Interviewer: The target is a TIGR02444 family protein from Thioalkalivibrio: MPDTRATGDFWSFAETAWNDPALRERLMAWQDHHGADVIRVLFAAWHPGPLAADDLDRLHARARDWSTRATLRIRALRRRLHTPERHALYRALLELELRAEHLGALHLLQECPPPAAAAAPNRRPRADTIGERLARLEPGLPPDERTRGAAELAAIPDPD

The starting nanobody, numbered sequentially like the target, is: EVQLLESGGGEVQPGGSLRLSCAASGFTSSYDIMSWYRQAPGKQREWVSTIFFSGRTLYAESVKGRFTISRDNAKNTLYLQMSSLRAEDTAVYYCARRPPFGGYGPDLPLEVWGQGTLVTVKP

This is the structural model for those sequences.
């Protein structure tokens, strides 16, 4: 199981990002128009340690596996029940879907836990690191969108 | 659908206290992000405070130390405890709920707002 502190640090970062209206609009547009997984994007932006190509491939596979087995199936069912007669069931499925997404984030933390402490400062601009991660994790993002979004994600303050 | 109803507004002397409530009807998610906003006469609506699923809270600088946001998920209710009230706190106060990231789509509203409750701090 991932460390409770690491889980809390990721969620604080994600909450800070989601509280910014401009960043929220970009993330929704990425989800709606480019098929991006918002949790995966935020994890790539947040993760403090190095992530090698193998790490990124494992992250992508782990997120896709959980999504196809659980989250997307719940979402598909919920959307088929979006009628006034079934509103209560629709909302119960939405809650289940959100719990599945929360577990998806825990799976990413299990796959690639953050290092205990960084000993040396990162010499590369954070935006470049995020952009490279996103190019591999979210190949559906147009390059211009990826570059602009990586810069915006890099500007999010570190959570305390 | 989800509906939000604020209550607890009224007139109060400077230095006084009020507790605002925001009750939700209908199904809500335990992961919803909940906020208070306010709008003074002739001004744009401004953010006051947010509480996240984690229990983490954020406050506008103008209210920090004087206002406390809290939630009761069992009662589907959001609160704003206001103390040391000042004339500049006079406004209509609104609560808002929005779903967390990840579950968005064309079938979900971005935010749900209440109708507002008036707080007047008299001289």
């Amino acid at each position: 199981m991932p460390d409770t502190r690491a889980t809390g640090d990721f969620w604080s970062f994600a909450e800070t990002a989601w509280n910014d209206p401009a960043l929220r609009e970009r993330l929704m547009a990425w989800q709606d128009h480019h098929g991006a997984d918002v949790i995966r994007v935020l994890f790539a932006a947040w993760h403090p340690g190095p992530l090698a190509a193998d790490d990124l491939d494992r992250l992508h596979a782990r997120a896709r596996d959980w999504s196809t087995r659980a989250t997307l199936r719940i979402r598909a069912l919920r959307r088929r029940l979006h009628t006034p007669e079934r509103h209560a069931l629709y909302r119960a499925l939405l809650e289940l879907e959100l719990r599945a997404e929360h577990l998806g984030a825990l799976h990413l933390l299990q796959e690639c836990p953050p290092p205990a402490a960084a000993a040396a400062p990162n010499r590369r601009p954070r935006a470049d690191t995020i952009g490279e991660r996103l190019a591999r994790l979210e190949p559906g993002l147009p390059p211009d969108e990826r570059t602009r979004g990586a810069a915006e994600l890099a500007a999010i303050p570190d959570p305390d | 659908e989800v509906q939000l109803l604020e209550s607890g507004g009224g007139e109060v002397q400077p230095g006084g206290s009020l507790r605002l409530s925001c009750a939700a009807s209908g199904f809500t998610s335990s992961y919803d992000i909940m906020s208070w906003y306010r709008q003074a006469p002739g001004k744009q609506r401004e953010w006051v405070s947010t509480i996240f699923f984690s229990g983490r809270t954020l406050y506008a600088e103008s209210v920090k130390g004087r206002f406390t946001i809290s939630r009761d998920n069992a009662k589907n209710t959001l609160y704003l405890q206001m103390s040391s009230l000042r004339a500049e706190d006079t406004a209509v106060y609104y609560c808002a709920r929005r779903p967390p990231f990840g579950g968005y789509g064309p079938d979900l509203p971005l935010e749900v707002w209440g109708q507002g409750t008036l707080v007047t701090v008299k001289p």

Every structure and binding effect discussed here is computed, not measured.

What do S29→P in CDR1 and P100→V and G105→L in CDR3 do?

Designer: Together they are predicted to be very damaging. In the starting template, S29 hydrogen-bonds to target E95, P100 rests on target L98, and G105 grazes target R79. Proline lacks serine's hydroxyl, but the variant cannot be placed reliably, and no single mutation can be blamed.

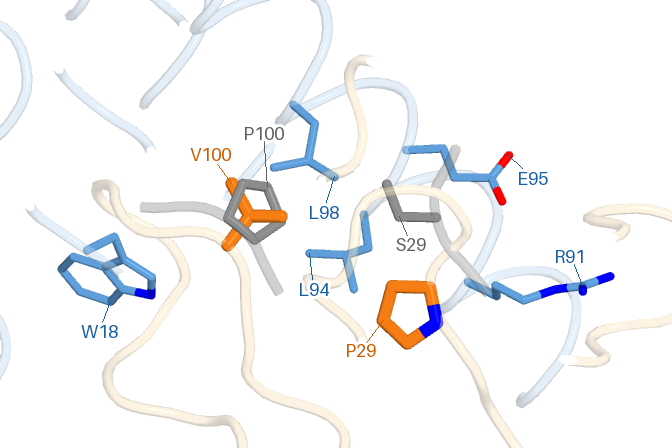
S29→P and P100→V near target E95 and L98, with old side chains gray, new ones orange and target residues blue. Dashes in these pictures mark polar contacts in a single prediction; the text goes by what most predictions agree on, which may be fewer bonds.

Interviewer: And F52→V and S54→I in CDR2, with G102→R in CDR3?

Designer: That is expected to be a much weaker binder. F52 lies against target E15 and N19, S54 hydrogen-bonds to E15, and the G102 backbone bonds to target R75. No dependable complex emerges, though losing a hydroxyl and putting positive charge near R75 could both contribute.

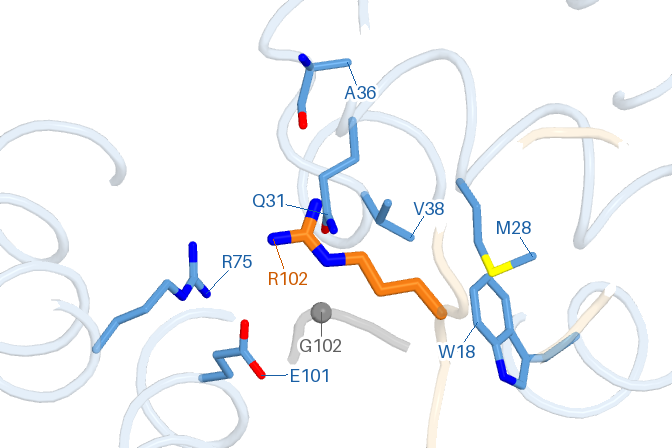
G102→R, laid onto the template's pose, near target Q31 and R75.

Interviewer: What about Y31→I, F52→R and F101→M, one in each CDR?

Designer: The step is predicted to be very harmful. It removes three aromatic rings: Y31 against target L98, R99 and H102, F52 against target E15 and N19, and F101 among target W11, A14, W18 and I39. Where the replacements would sit is uncertain.

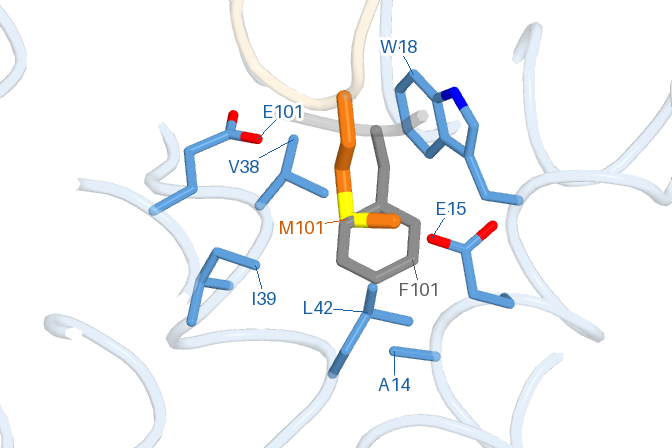
F101→M among target A14, W18 and I39.

Interviewer: How about F53→V and L58→T in CDR2, with L110→R in CDR3?

Designer: A far weaker binder is expected, with no trustworthy placement. F53 leans on target H102 and L110 on target M28, while L58 has no lasting partner. Shrinking the ring or setting a charge beside methionine may spoil that packing.

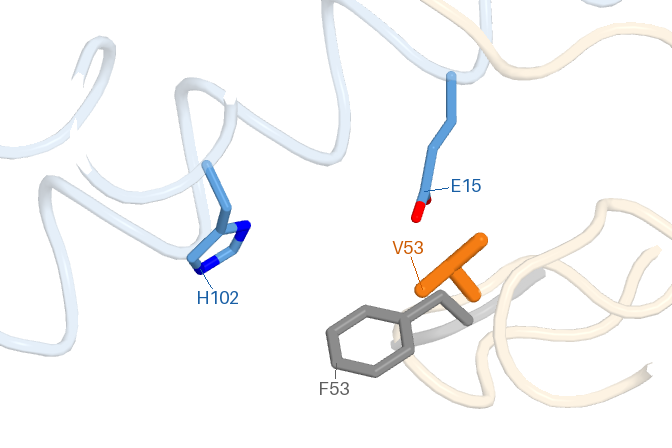
F53→V, laid onto the template's pose, beside target E15 and H102.

Interviewer: What follows from F27→D in CDR1, plus G102→D and D107→M in CDR3?

Designer: They are predicted to be severely damaging. F27 covers target A88 and R91, G102 bonds through its backbone to target R75, and D107 forms salt bridges with target R78 and R79. Methionine cannot keep those bridges, but without a reliable structure the cause stays open.

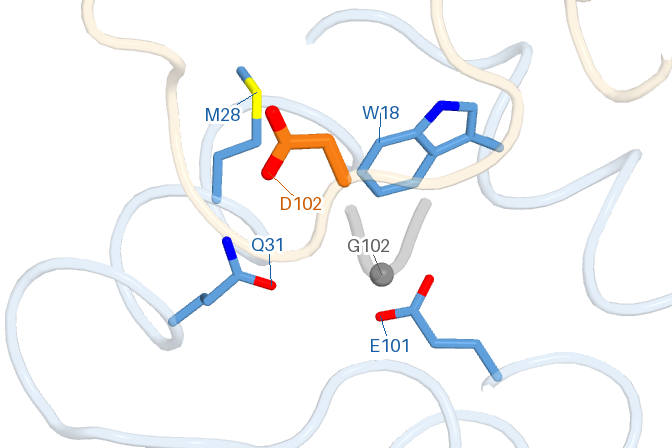
G102→D, laid onto the template's pose, near target Q31 and E101.

Interviewer: What does I33→L in CDR1 do?

Designer: It is predicted to be highly advantageous, and this variant becomes the template. Both side chains touch target W18. Elsewhere, binder T50 and L58 gain contact with target N19, T50 with a hydrogen bond, while binder Y104 leaves target M28 and binder D107 leaves target H82. Leucine branches farther from the backbone, which may let the neighbouring CDR2 settle against the target helix.

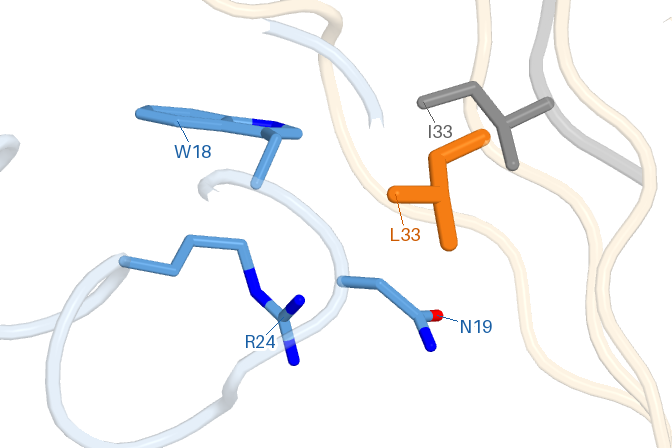
I33→L beside target W18, N19 and R24.

Interviewer: And Y31→V, in the same loop?

Designer: This is expected to be a weaker binder. Tyrosine reaches target L98 and R99, whereas valine touches target L94, E95 and L98. The shorter side chain may cover this helix less well, although contacts also shift in the other loops.

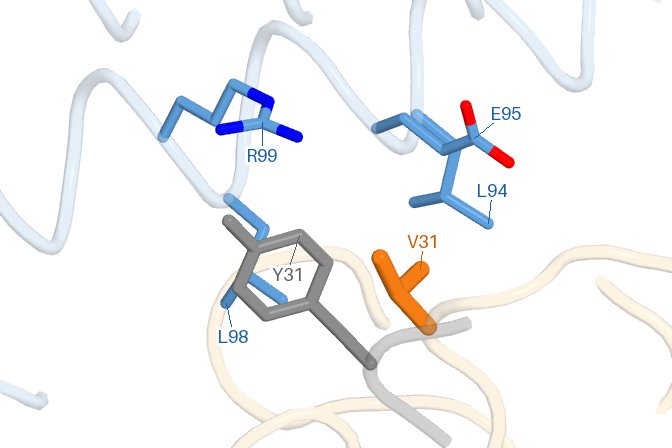
Y31→V against target L94, E95, L98 and R99.

Interviewer: What about F53→Y in CDR2, with P99→W and D107→Y in CDR3?

Designer: The combination is predicted to be very harmful. In the template, F53 contacts target W11 and H102, the P99 backbone bonds to target W18, and D107 pairs with target R78 and R79. Added bulk and lost charge are plausible causes, but the variant's position is unresolved.

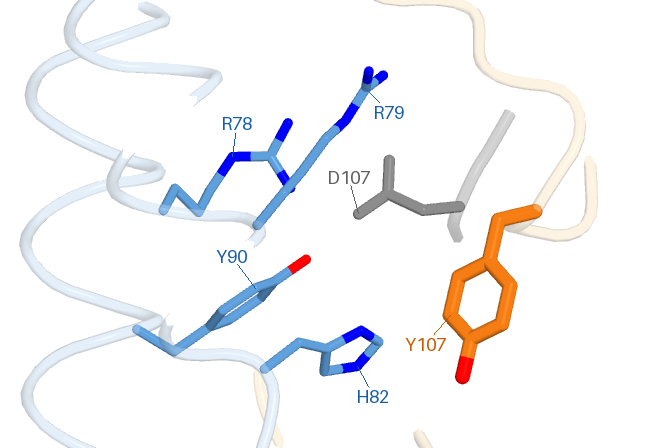
D107→Y, laid onto the template's pose, near target R78, R79 and Y90.

Interviewer: How does P100→L in CDR3 fare?

Designer: It is predicted to be strongly damaging. Proline sits on target L98, while leucine moves to target W11 and W18, with a backbone bond to W18. Binder F27 also trades target H82, H87 and Y90 for R91. Proline's rigid ring may hold the loop in a shape worth more than the new contacts.

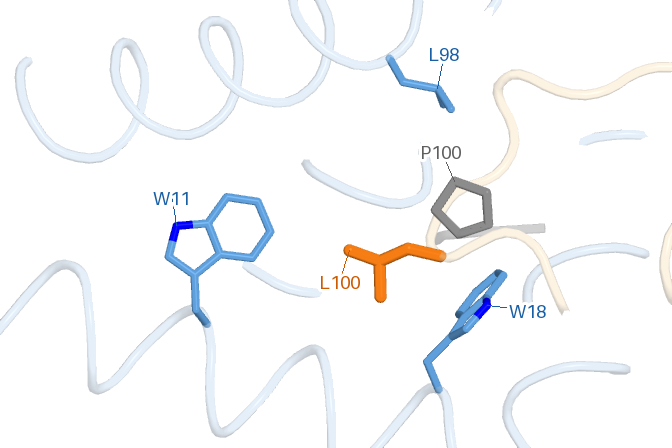
P100→L among target W11, W18 and L98.

Interviewer: And F52→G in CDR2, with D107→Y and L110→F in CDR3?

Designer: That variant is expected to be a much weaker binder. It gives up the F52 ring at target E15 and N19 and the D107 charge at target R78 and R79, and enlarges L110, which only skims target M28. No credible complex shows which matters.

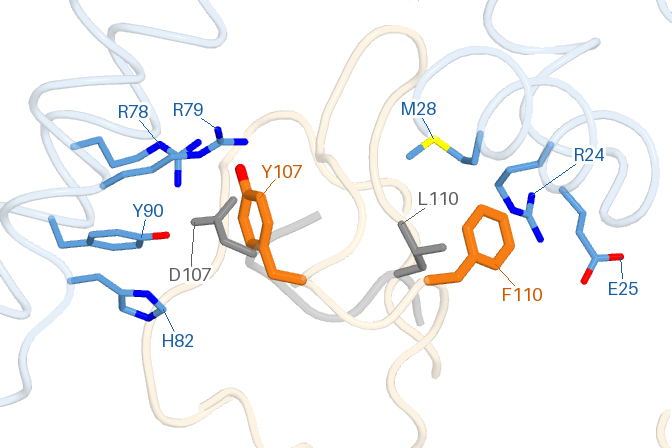
D107→Y and L110→F, laid onto the template's pose, near target M28, R78 and R79.

Interviewer: What about F52→G with R98→L and P109→N in CDR3?

Designer: This step is predicted to be helpful, and all three mutations enter the template. Binder R98 holds a positive charge close to target R24, and leucine keeps the contact, presumably without the repulsion. G52 hardly reaches target E15, while framework W47 gains packing on target N19. N109 brushes target M28 and D32, where proline had no steady contact. No mutation can take sole credit, but the F52 ring appears dispensable here.

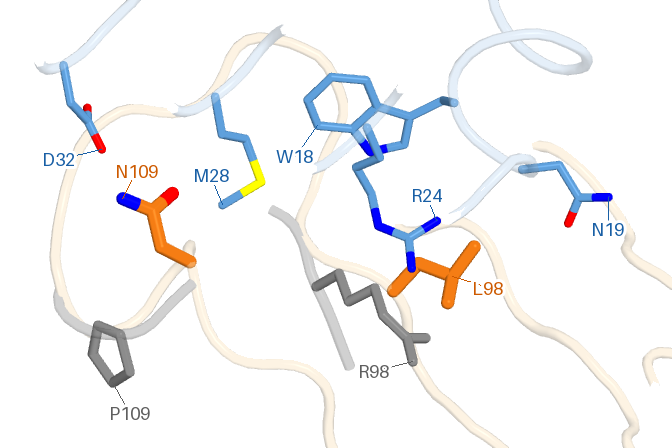
R98→L and P109→N near target R24, M28 and D32.

Interviewer: What does F53→H in CDR2 do?

Designer: A much weaker binder is expected. Phenylalanine nestles against target W11, E15 and H102, and histidine keeps only the backbone bond to E15. Its smaller, more polar ring seems a poor match for this patch.

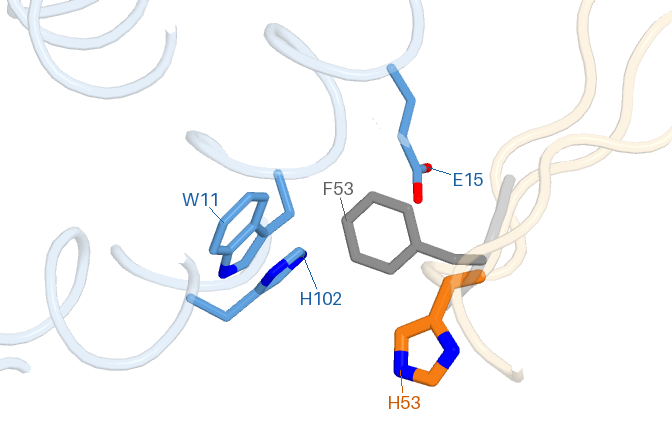
F53→H beside target W11, E15 and H102.

Interviewer: And L58→S in CDR2, with L98→N and G103→N in CDR3?

Designer: These are predicted to be very damaging. Serine loses L58's contact with target N19, and binder position 98 swaps packing on target R24 for a hydrogen bond to N19. Position 103 shifts its backbone bond from target Q31 to R75 and touches target D37. The new polar contacts apparently fail to repay what is lost.

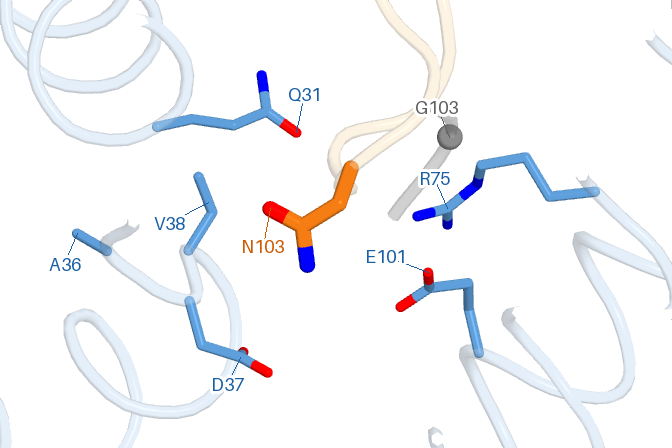
G103→N near target Q31, D37 and R75, with the template laid onto the new pose.

Interviewer: How about L33→R in CDR1, with F101→Y and Y104→F in CDR3?

Designer: They are predicted to be severely harmful, and the binding geometry is unclear. L33 touches target E15 and W18, F101 fills a largely nonpolar pocket including target W11, W18, V38, I39 and L42, and Y104 bonds to the backbone of target A36. The step may bury polar groups, and it removes Y104's hydroxyl.

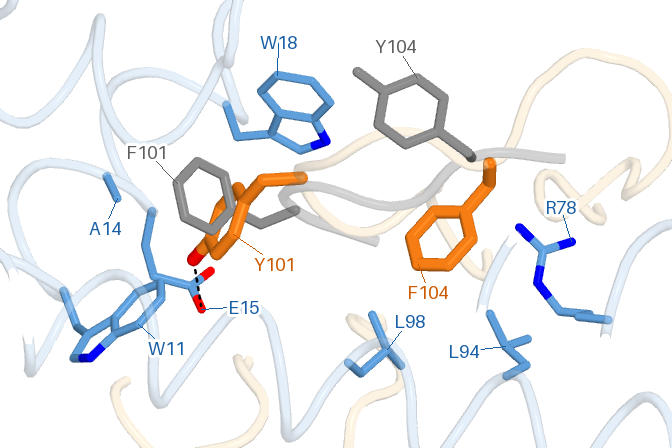
F101→Y and Y104→F near target W11, W18 and R78.

Interviewer: What comes of N109→Q in CDR3?

Designer: It is expected to give a weaker binder. Glutamine loses asparagine's faint touch on target M28 and D32. Binder P99 also leaves M28, while binder G103 gains a backbone bond to target E101. These small shifts do not clearly explain the result.

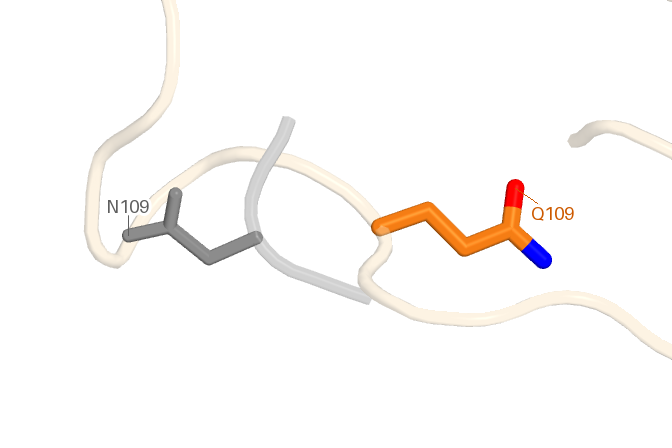
N109→Q, with the template laid onto the new pose and no target residue close enough to draw.

Interviewer: And L58→N in CDR2, with P100→F and L108→D in CDR3?

Designer: The set is predicted to be highly damaging. Position 58 loses target N19, while F100 keeps target L98 and adds W11. Position 108 exchanges packing on target L94 for a salt bridge with target R78 and a hydrogen bond to target Y90. Losing the leucine contacts or proline's rigidity may outweigh those gains.

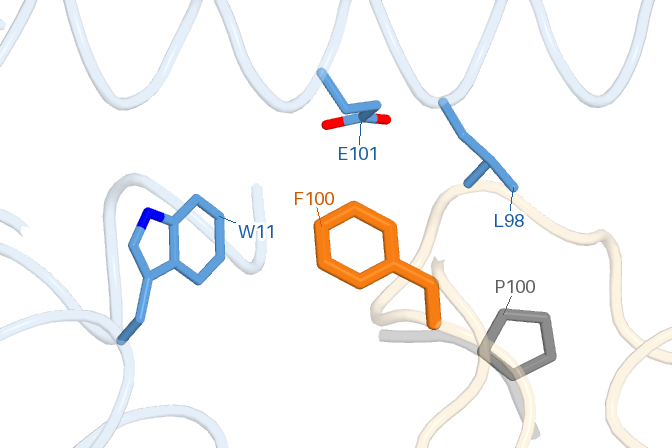
P100→F beside target W11, L98 and E101.

Interviewer: What about F53→N in CDR2?

Designer: That is predicted to be very harmful. Like histidine, asparagine keeps the backbone bond to target E15 but loses the packing on target W11, E15 and H102. Binder T50 and L58 also stop packing against target N19, suggesting that the phenyl ring helps seat the loop.

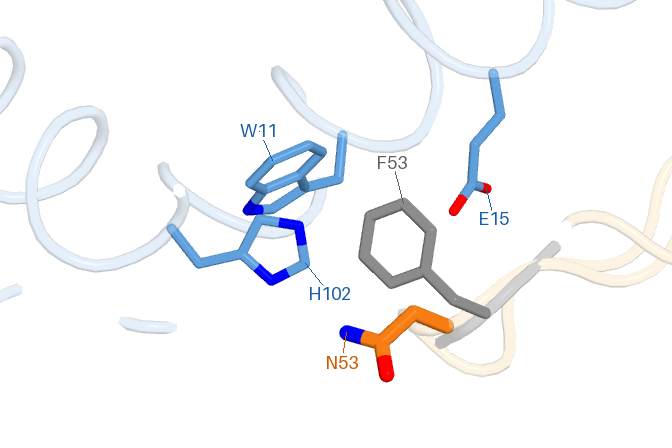
F53→N beside target W11, E15 and H102.

Interviewer: And L33→H in CDR1?

Designer: A weaker binder is expected. Histidine touches target E15 and W18 as leucine does, but binder F53 loses its backbone bond to E15. A flat, polar ring may fit less snugly and disturb CDR2.

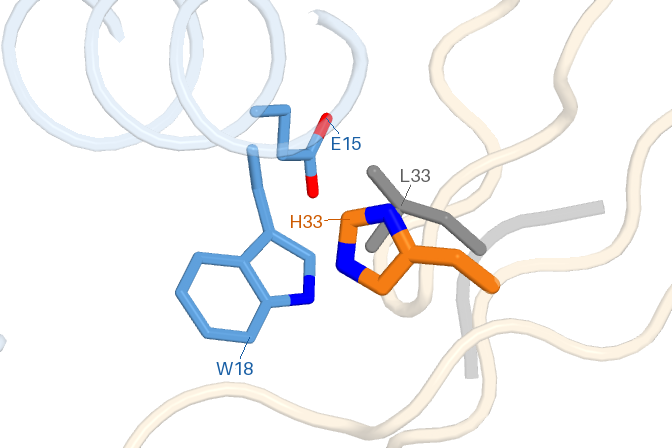
L33→H against target E15 and W18.

Interviewer: Which design ranks highest overall?

Designer: The template carrying I33→L, F52→G, R98→L and P109→N. It is expected to be a much stronger binder than the start, with moderate confidence in its modelled interface. Its sequence is: EVQLLESGGGEVQPGGSLRLSCAASGFTSSYDLMSWYRQAPGKQREWVSTIGFSGRTLYAESVKGRFTISRDNAKNTLYLQMSSLRAEDTAVYYCARLPPFGGYGPDLNLEVWGQGTLVTVKP

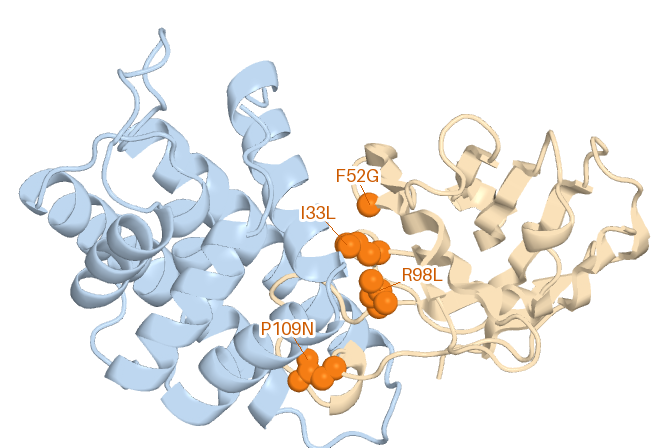
The whole final complex, with the target pale blue, the binder pale orange and side chains that differ from the start as orange spheres.

Interviewer: What does this target want from a binder?

Designer: The predictions favor well-fitted nonpolar and aromatic side chains against its helices. Single mutations give the clearest evidence: leucine at binder position 33 against target W18, phenylalanine at 53 against target W11 and H102, and tyrosine at 31 and proline at 100 against target L98. Asparagine is preferred to glutamine at 109, for unclear reasons.

Other preferences rest on modelled contacts and combined mutations. Binder F101 fills the nonpolar pocket, Y104 bonds to target A36, and leucines at 58, 98 and 108 meet target N19, R24 and L94 respectively. Small hydroxyl side chains supply hydrogen bonds, from binder S29 and S30 to target E95, T50 to target N19, and S54 to target E15.

The predictions argue against smaller polar residues at binder position 53, valine at 31, isoleucine or histidine at 33, and replacing P100. More tentatively, they disfavor a positive charge beside target R24 and trading leucine packing for polar contacts.